Designing a minibinder against a Corynebacterium SMI1/KNR4 family protein

The starting design is a 70-residue minibinder that lays two helices across its target, an SMI1/KNR4 family protein from Corynebacterium, with a loop at each end reaching farther along the surface.

Target sequence: MLTPENFDRNEGVILTPYEFSDEQIAQATEGLPEWLPSEYKQFFKNFGDFKAPGFTLYSPLYSPQEMYFIRTGYRRFQEIFPPLTSDPENWIPIGHYDGFSYAAYHLMDSGQVEIGSYDFESDAYFNGPFSTLEDWINSYAK

Starting binder sequence: GKFPKPRNYSEEEQEELFRLMRERAERLFRILYERQGKDDPEYARRAREVLDEIVEHNKEEVKSGRYVPR

The two are predicted to dock like this:
């Protein structure tokens, strides 16, 4: 499990302690696919934000009208970006770099879920893939 | 570290970043338009709006020193 004590961060990488209620997390993730890994909701029981160079995490910290609120970011992605992928229902973005590339969970044909930083223009990972959110976060640590 | 830090950009650097952002947004819009927007005008309008909002947000991040190119 991630904790501030377990995170050896690179410059510009910040993991912020915070505890959201179950109700806040449920509201923020309403409408996301049921295959969403439980680790994602668990993250927000211990952390409010993760900052990395050029990256903004979707979070319950924002108002529901803001593009960085979790379900709003997901809904926006699913309304506009499906033509960029053959399997749009198998992607859950968790944040974006420039709005054209994302950190995202991807449900594979095998049933396994991977996570990484993906550019939908070039159709490639530029960081990852990884098996867990913790592995992805730790890829920014030393 | 290995990762670039947020920083203030010169006026010349800002304009180059803005140009690159617009070029990328235009490339993505052309793909979205060809694959769906040409047959769905409301989608095309919304896709353009979303891409424009993203570009304007990124410009603000550049101006405020928070933007980091990946």

On the binder's first helix, R24 and R27 face an acidic patch formed by target D98, D119 and E121, while L28 and L32 cover a hydrophobic one around target P83, L84 and F100. The second helix runs past target R76, E79, I80 and F81. All structures here are computed rather than measured, as is every verdict on whether a change strengthens binding, weakens it or leaves it alone. Each step mutates the running best, which at first is the starting design.

1. What happens with L32V+Y43I, one mutation in each helix? The pair is predicted to destabilize the complex. The shorter V32 still reaches target P83 but no longer L84. Y43 lay against target I80 and hydrogen-bonded to its backbone, whereas I43 finds no lasting partner. Either loss could contribute.

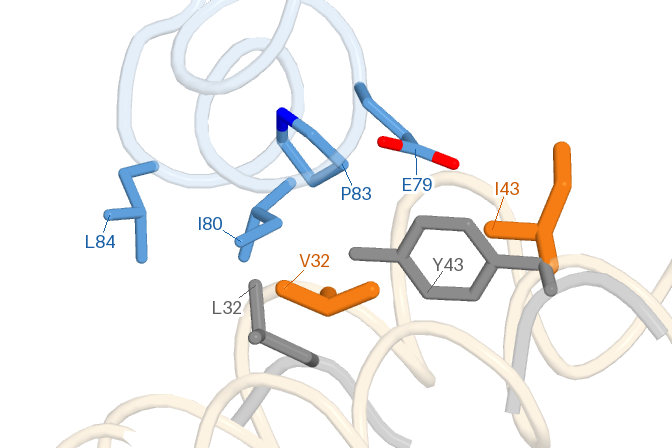
L32V+Y43I near target E79, I80, P83 and L84, with old side chains in gray, new ones in orange and target residues in blue. Dashes in these pictures mark polar contacts in a single prediction; a bond that most other predictions lack is treated as absent in the text.

2. How does K5R+I54S fare, in the N-terminal loop and second helix? It is computed to be about neutral, so the running best stands. Arginine keeps the positive charge and the salt bridge to target E11. Serine only grazes target D98 and G99, where I54 rested on G99, and binder L51 loses target F81. These thinner contacts carry no evident net cost.

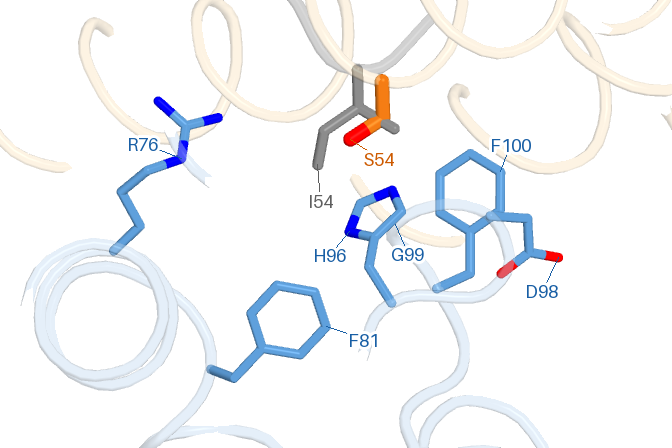
I54S with target F81, D98, G99 and F100.

3. What about Y43N+R70Y, in the second helix and at the C-terminus? This combination is computed to be unfavorable. N43 hydrogen-bonds to the backbone of target E79, but gives up the tyrosine's bond and packing with target I80. Y70 trades the arginine's salt bridge to target D119 for contact with target Y97, keeping F126. With both changed at once, we cannot divide the cost.

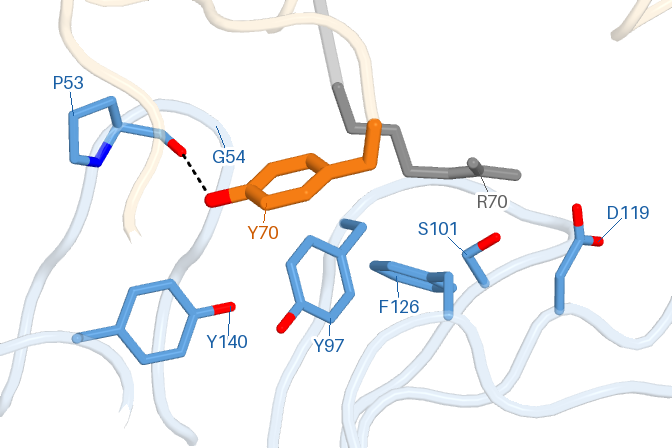
R70Y among target Y97, D119 and F126.

4. And Y43I by itself? It is predicted to destabilize the complex greatly. Isoleucine merely brushes target E79, and binder A47 also loses touch with target I80. The tyrosine probably matters because it offers both a broad ring and a hydroxyl able to reach the target backbone. The contacts do not explain why this mutation costs more alone than with L32V.

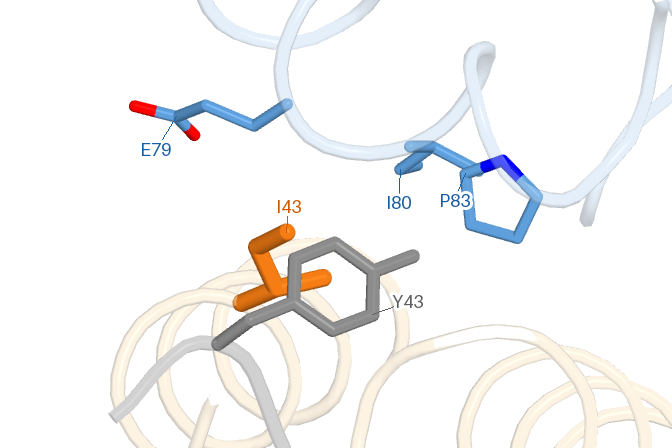
Y43I beside target E79, I80 and P83.

5. What does R35E, a charge reversal late in the first helix, do? The prediction is essentially unchanged, and the mutation is not kept. Glutamate stays against target P83 but cannot donate the arginine's hydrogen bond to that backbone. Neither the bond nor the positive charge appears essential here.

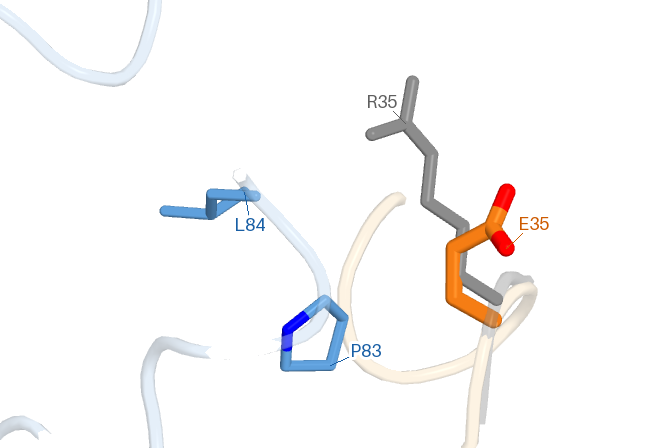
R35E next to target P83 and L84.

6. Where does R70Q, at the last residue, take us? It is predicted to stabilize the complex and becomes the running best. Glutamine gives up the salt bridge to target D119 and settles against target Y97 and F126. Elsewhere, binder N58 gains a hydrogen bond to target H96, and binder F3 a backbone bond to target Y140, though binder K5 loses its salt bridge. A neutral amide may suit this aromatic spot, or the gain may come from those distant adjustments.

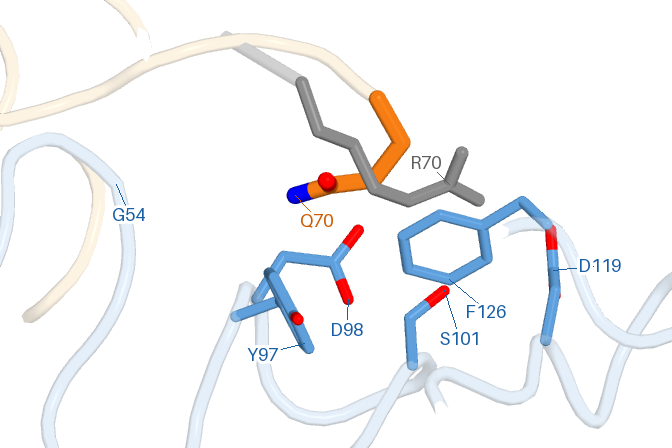
R70Q with target Y97, D119 and F126.

7. What comes of F3H+R66K, one mutation in each terminal loop? The computed effect is unfavorable. F3 was nestled among target F50, A52, F55 and Y140, and the more polar histidine holds none of them. K66 preserves the charge, yet the backbone hydrogen bond from R66 to target G54 disappears. Both loops loosen, so neither mutation can be singled out.

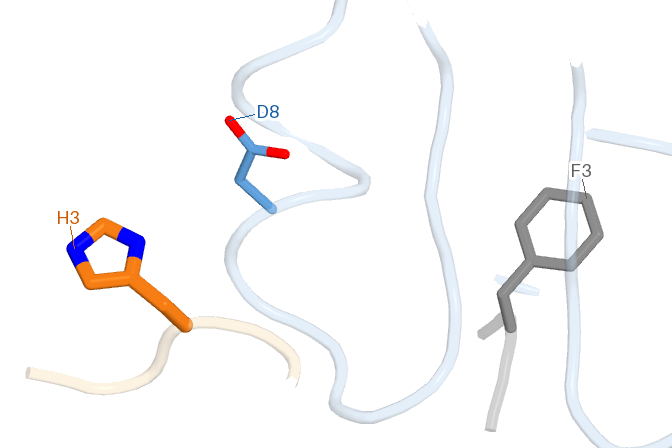
F3H near target D8, with the old binder laid onto the new pose.

8. How is A47I received in the second helix? It is computed to be strongly unfavorable. Both alanine and isoleucine touch target I80, so the larger residue adds no partner, while binder A25 loses target F100 and binder F3 loses part of its hold. A likely reading is that the helix lies too close to the target here for a branched side chain.

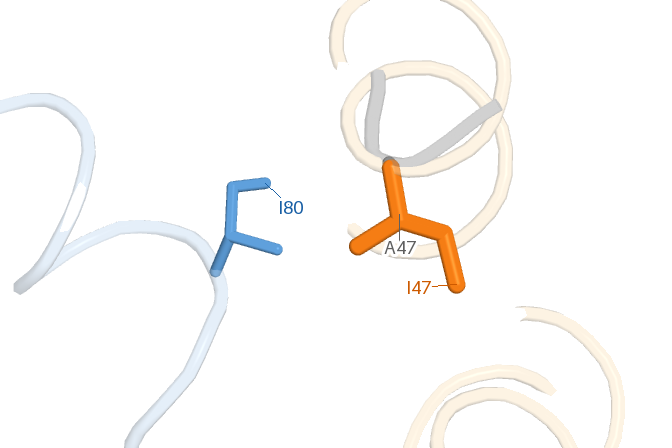
A47I against target I80.

9. What if the first helix takes R27F+L32F? A large destabilization of the complex is predicted. F27 cannot replace the salt bridge to target E121. F32 leaves target P83 and L84 for I80 and F100, keeping F81, and the whole binder shifts. The lost charge pair and the added bulk are both plausible causes.

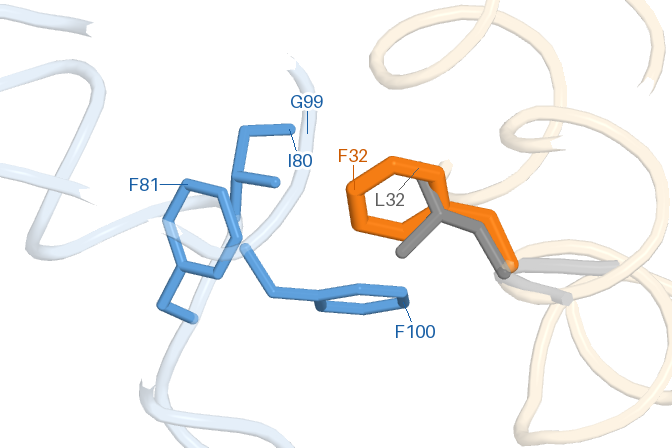
L32F with target I80, F81 and F100, the old binder laid onto the new pose.

10. How about I54D+Q70N, in the second helix and at the C-terminus? This is computed to be very unfavorable. I54 sat against target F81 and G99, but aspartate meets target M67 instead as the binder moves. The shorter N70 falls away from target Y97 and F126. Since serine was tolerated at 54 in step 2, a negative charge near hydrophobic surface and target D98 may be the trouble, though N70 could share the blame.

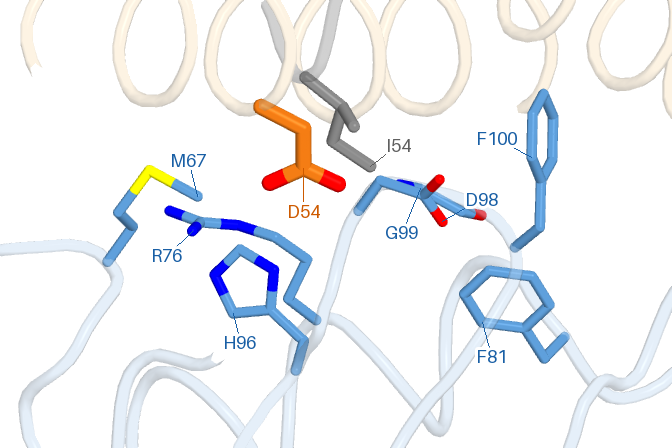
I54D among target M67, F81, D98 and G99.

11. What follows from P4G+R27A, in the N-terminal loop and first helix? Together they are predicted to destabilize the complex. P4 had only glancing contact with target E11 and P53, but replacing it with glycine presumably makes the loop more flexible. A27 forfeits the salt bridge to target E121. The binder shifts, and its F3 loses target F50, A52 and Y140.

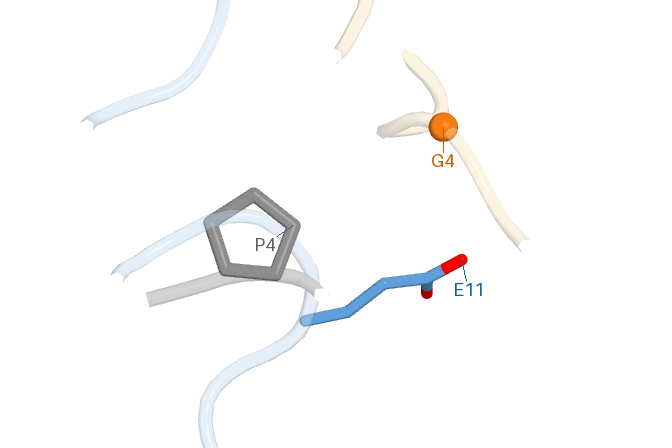
P4G near target E11, with the old binder laid onto the new pose.

12. What does R27H do on its own? It is computed to be unfavorable. Histidine touches target E121 and hydrogen-bonds to it, but is shorter and mostly uncharged, and the salt bridge goes. Some N-terminal contacts fade too. Together with the phenylalanine and alanine variants, this suggests that the acidic patch prefers a long, positive side chain at 27.

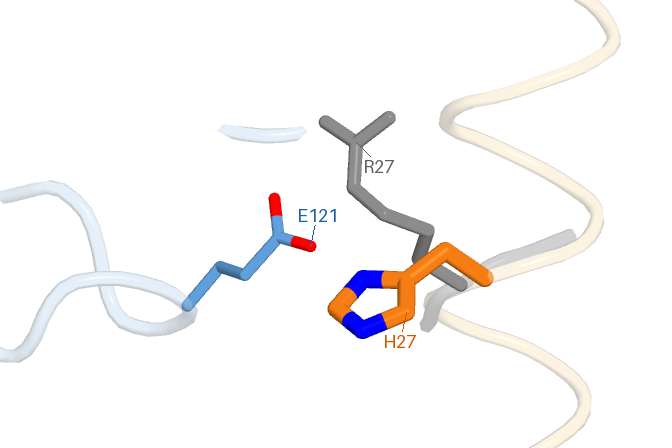
R27H facing target E121.

13. What is the effect of L28I+V50M, one mutation in each helix? The pair is predicted to stabilize the complex, and both join R70Q in the running best. I28 meets target L84, F100 and E121, just as leucine did, and M50 lies on target R76 and I80, just as valine did. A snugger hydrophobic fit is possible, but these unchanged partners do not explain the gain.

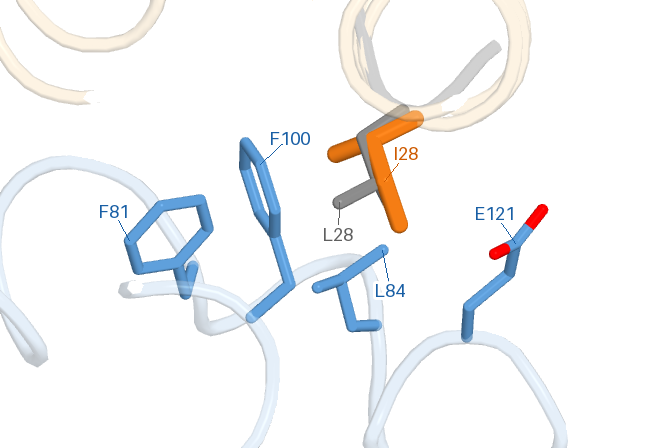
L28I with target F81, L84, F100 and E121.

14. Where do we land with L32S+H57F, again one in each helix? The result is computed to be unfavorable. Small, polar S32 keeps target P83 but abandons F81 and L84. F57 lies against target M67 and Y68, without the histidine's hydrogen bond to Y68. Binder E53 also loses its salt bridge to target R76, so several losses may add up.

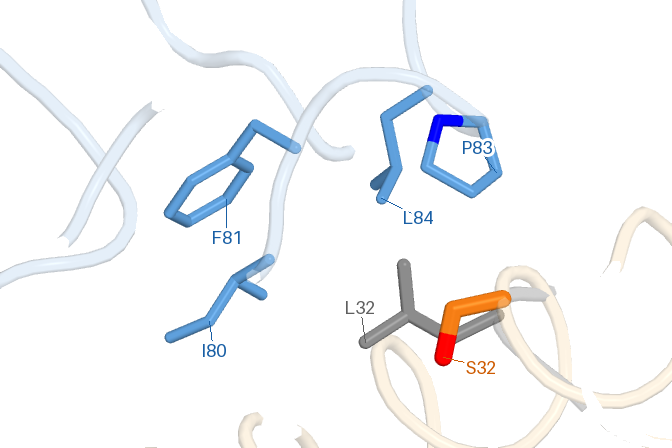
L32S beside target F81, P83 and L84.

15. What do R35Y+V68T bring to the first helix and C-terminal loop? They are predicted to destabilize the complex severely. Y35 stays on target P83 without the backbone hydrogen bond, and T68 only skims target P53 and G54, where valine sat firmly. Step 5 gave up that same bond at no clear cost, so suspicion falls on the tyrosine's bulk or the threonine's polarity.

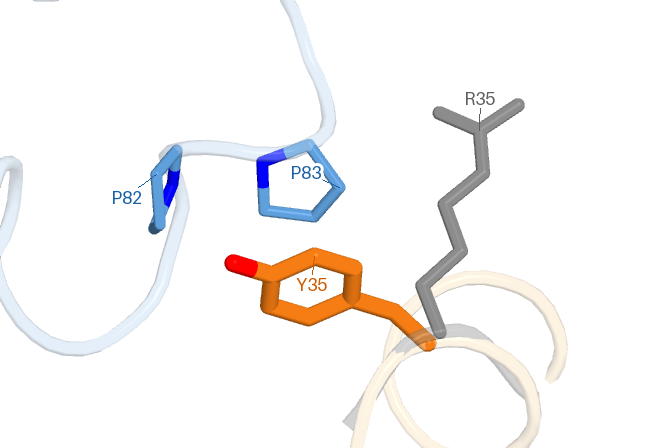
R35Y near target P82 and P83, with the old binder laid onto the new pose.

16. What happens when the N-terminal loop takes F3L+K5Y? The change is computed to be favorable, and both mutations enter the running best. L3 leaves the phenylalanine's site among target F50, A52, F55 and Y140, retaining just a light touch on target E11. Y5 spreads over target E11, G12 and P53, where lysine met only E11. The new ring may give the loop another anchor, although neither mutation is tested alone.

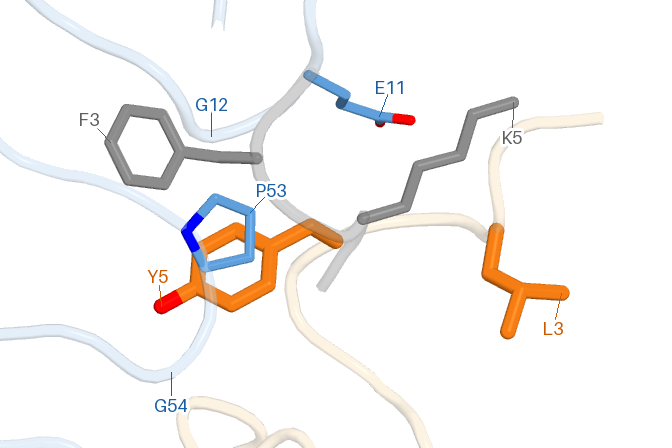
F3L+K5Y with target E11, G12 and P53, the old binder laid onto the new pose.

17. What does M50V, a return to the original residue, change? It is predicted to leave stability about the same, and methionine stays. Valine covers the same target residues, R76 and I80. This hints that L28I supplied the gain in step 13, though the N-terminal loop has changed since then.

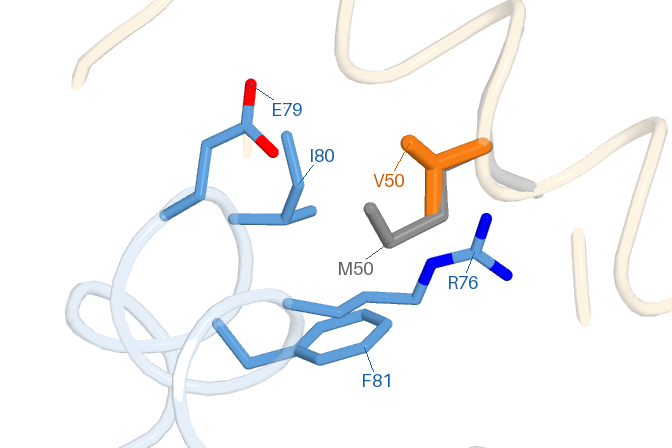
M50V over target R76 and I80.

18. How does the second helix respond to Y43V+E53A? The pair is computed to be highly unfavorable. V43 loses both the packing and the backbone hydrogen bond with target I80, while A53 loses the salt bridge to target R76. The first loss echoes step 4, so we cannot tell how much the second adds.

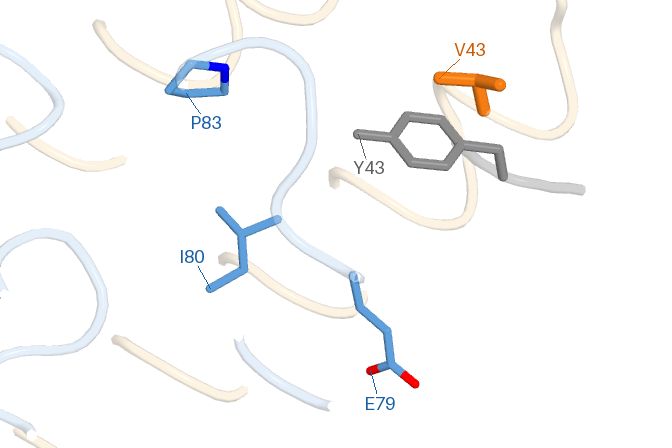
Y43V near target E79, I80 and P83.

The best design overall comes from step 16 and carries F3L+K5Y+L28I+V50M+R70Q. It is predicted to form a far more stable complex than the starting design, with a confidently modelled interface.

Final binder sequence: GKLPYPRNYSEEEQEELFRLMRERAERIFRILYERQGKDDPEYARRAREMLDEIVEHNKEEVKSGRYVPQ

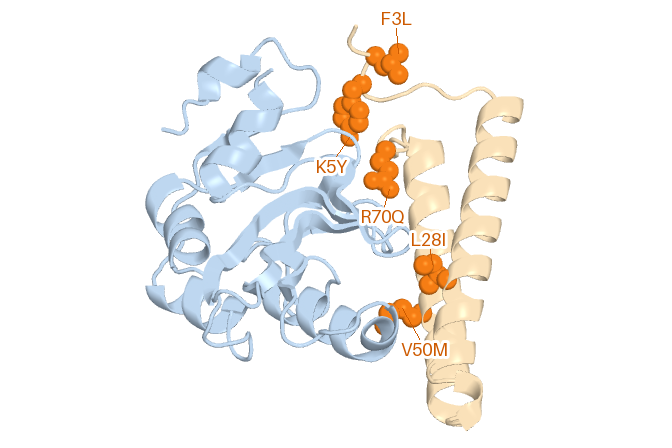
The final complex, with the target in pale blue, the binder in pale orange and side chains that differ from the start as orange spheres.

What, then, does this target want from a binder? Around target I80, the predictions favor tyrosine at binder position 43, for its ring and backbone hydrogen bond, and a small alanine at 47. At the acidic patch they favor arginine at 27, alongside R24, which pairs with target D98, D119 and E121 but is never varied. Over target F81, P83, L84 and F100, they favor medium-sized aliphatic residues, isoleucine at 28 and leucine at 32, though 32 is only changed in pairs. At the ends, they favor glutamine at 70 against target F126 and, together with L3, tyrosine at 5 across target E11, G12 and P53.

The predictions leave room for valine or methionine at 50, and arginine or glutamate at 35. They argue most directly against replacing Y43, enlarging A47 or removing the charge at 27. On the weaker evidence of paired mutations, they also discourage shrinking or enlarging L32, placing an acid at 54, and combining tyrosine at 35 with threonine at 68.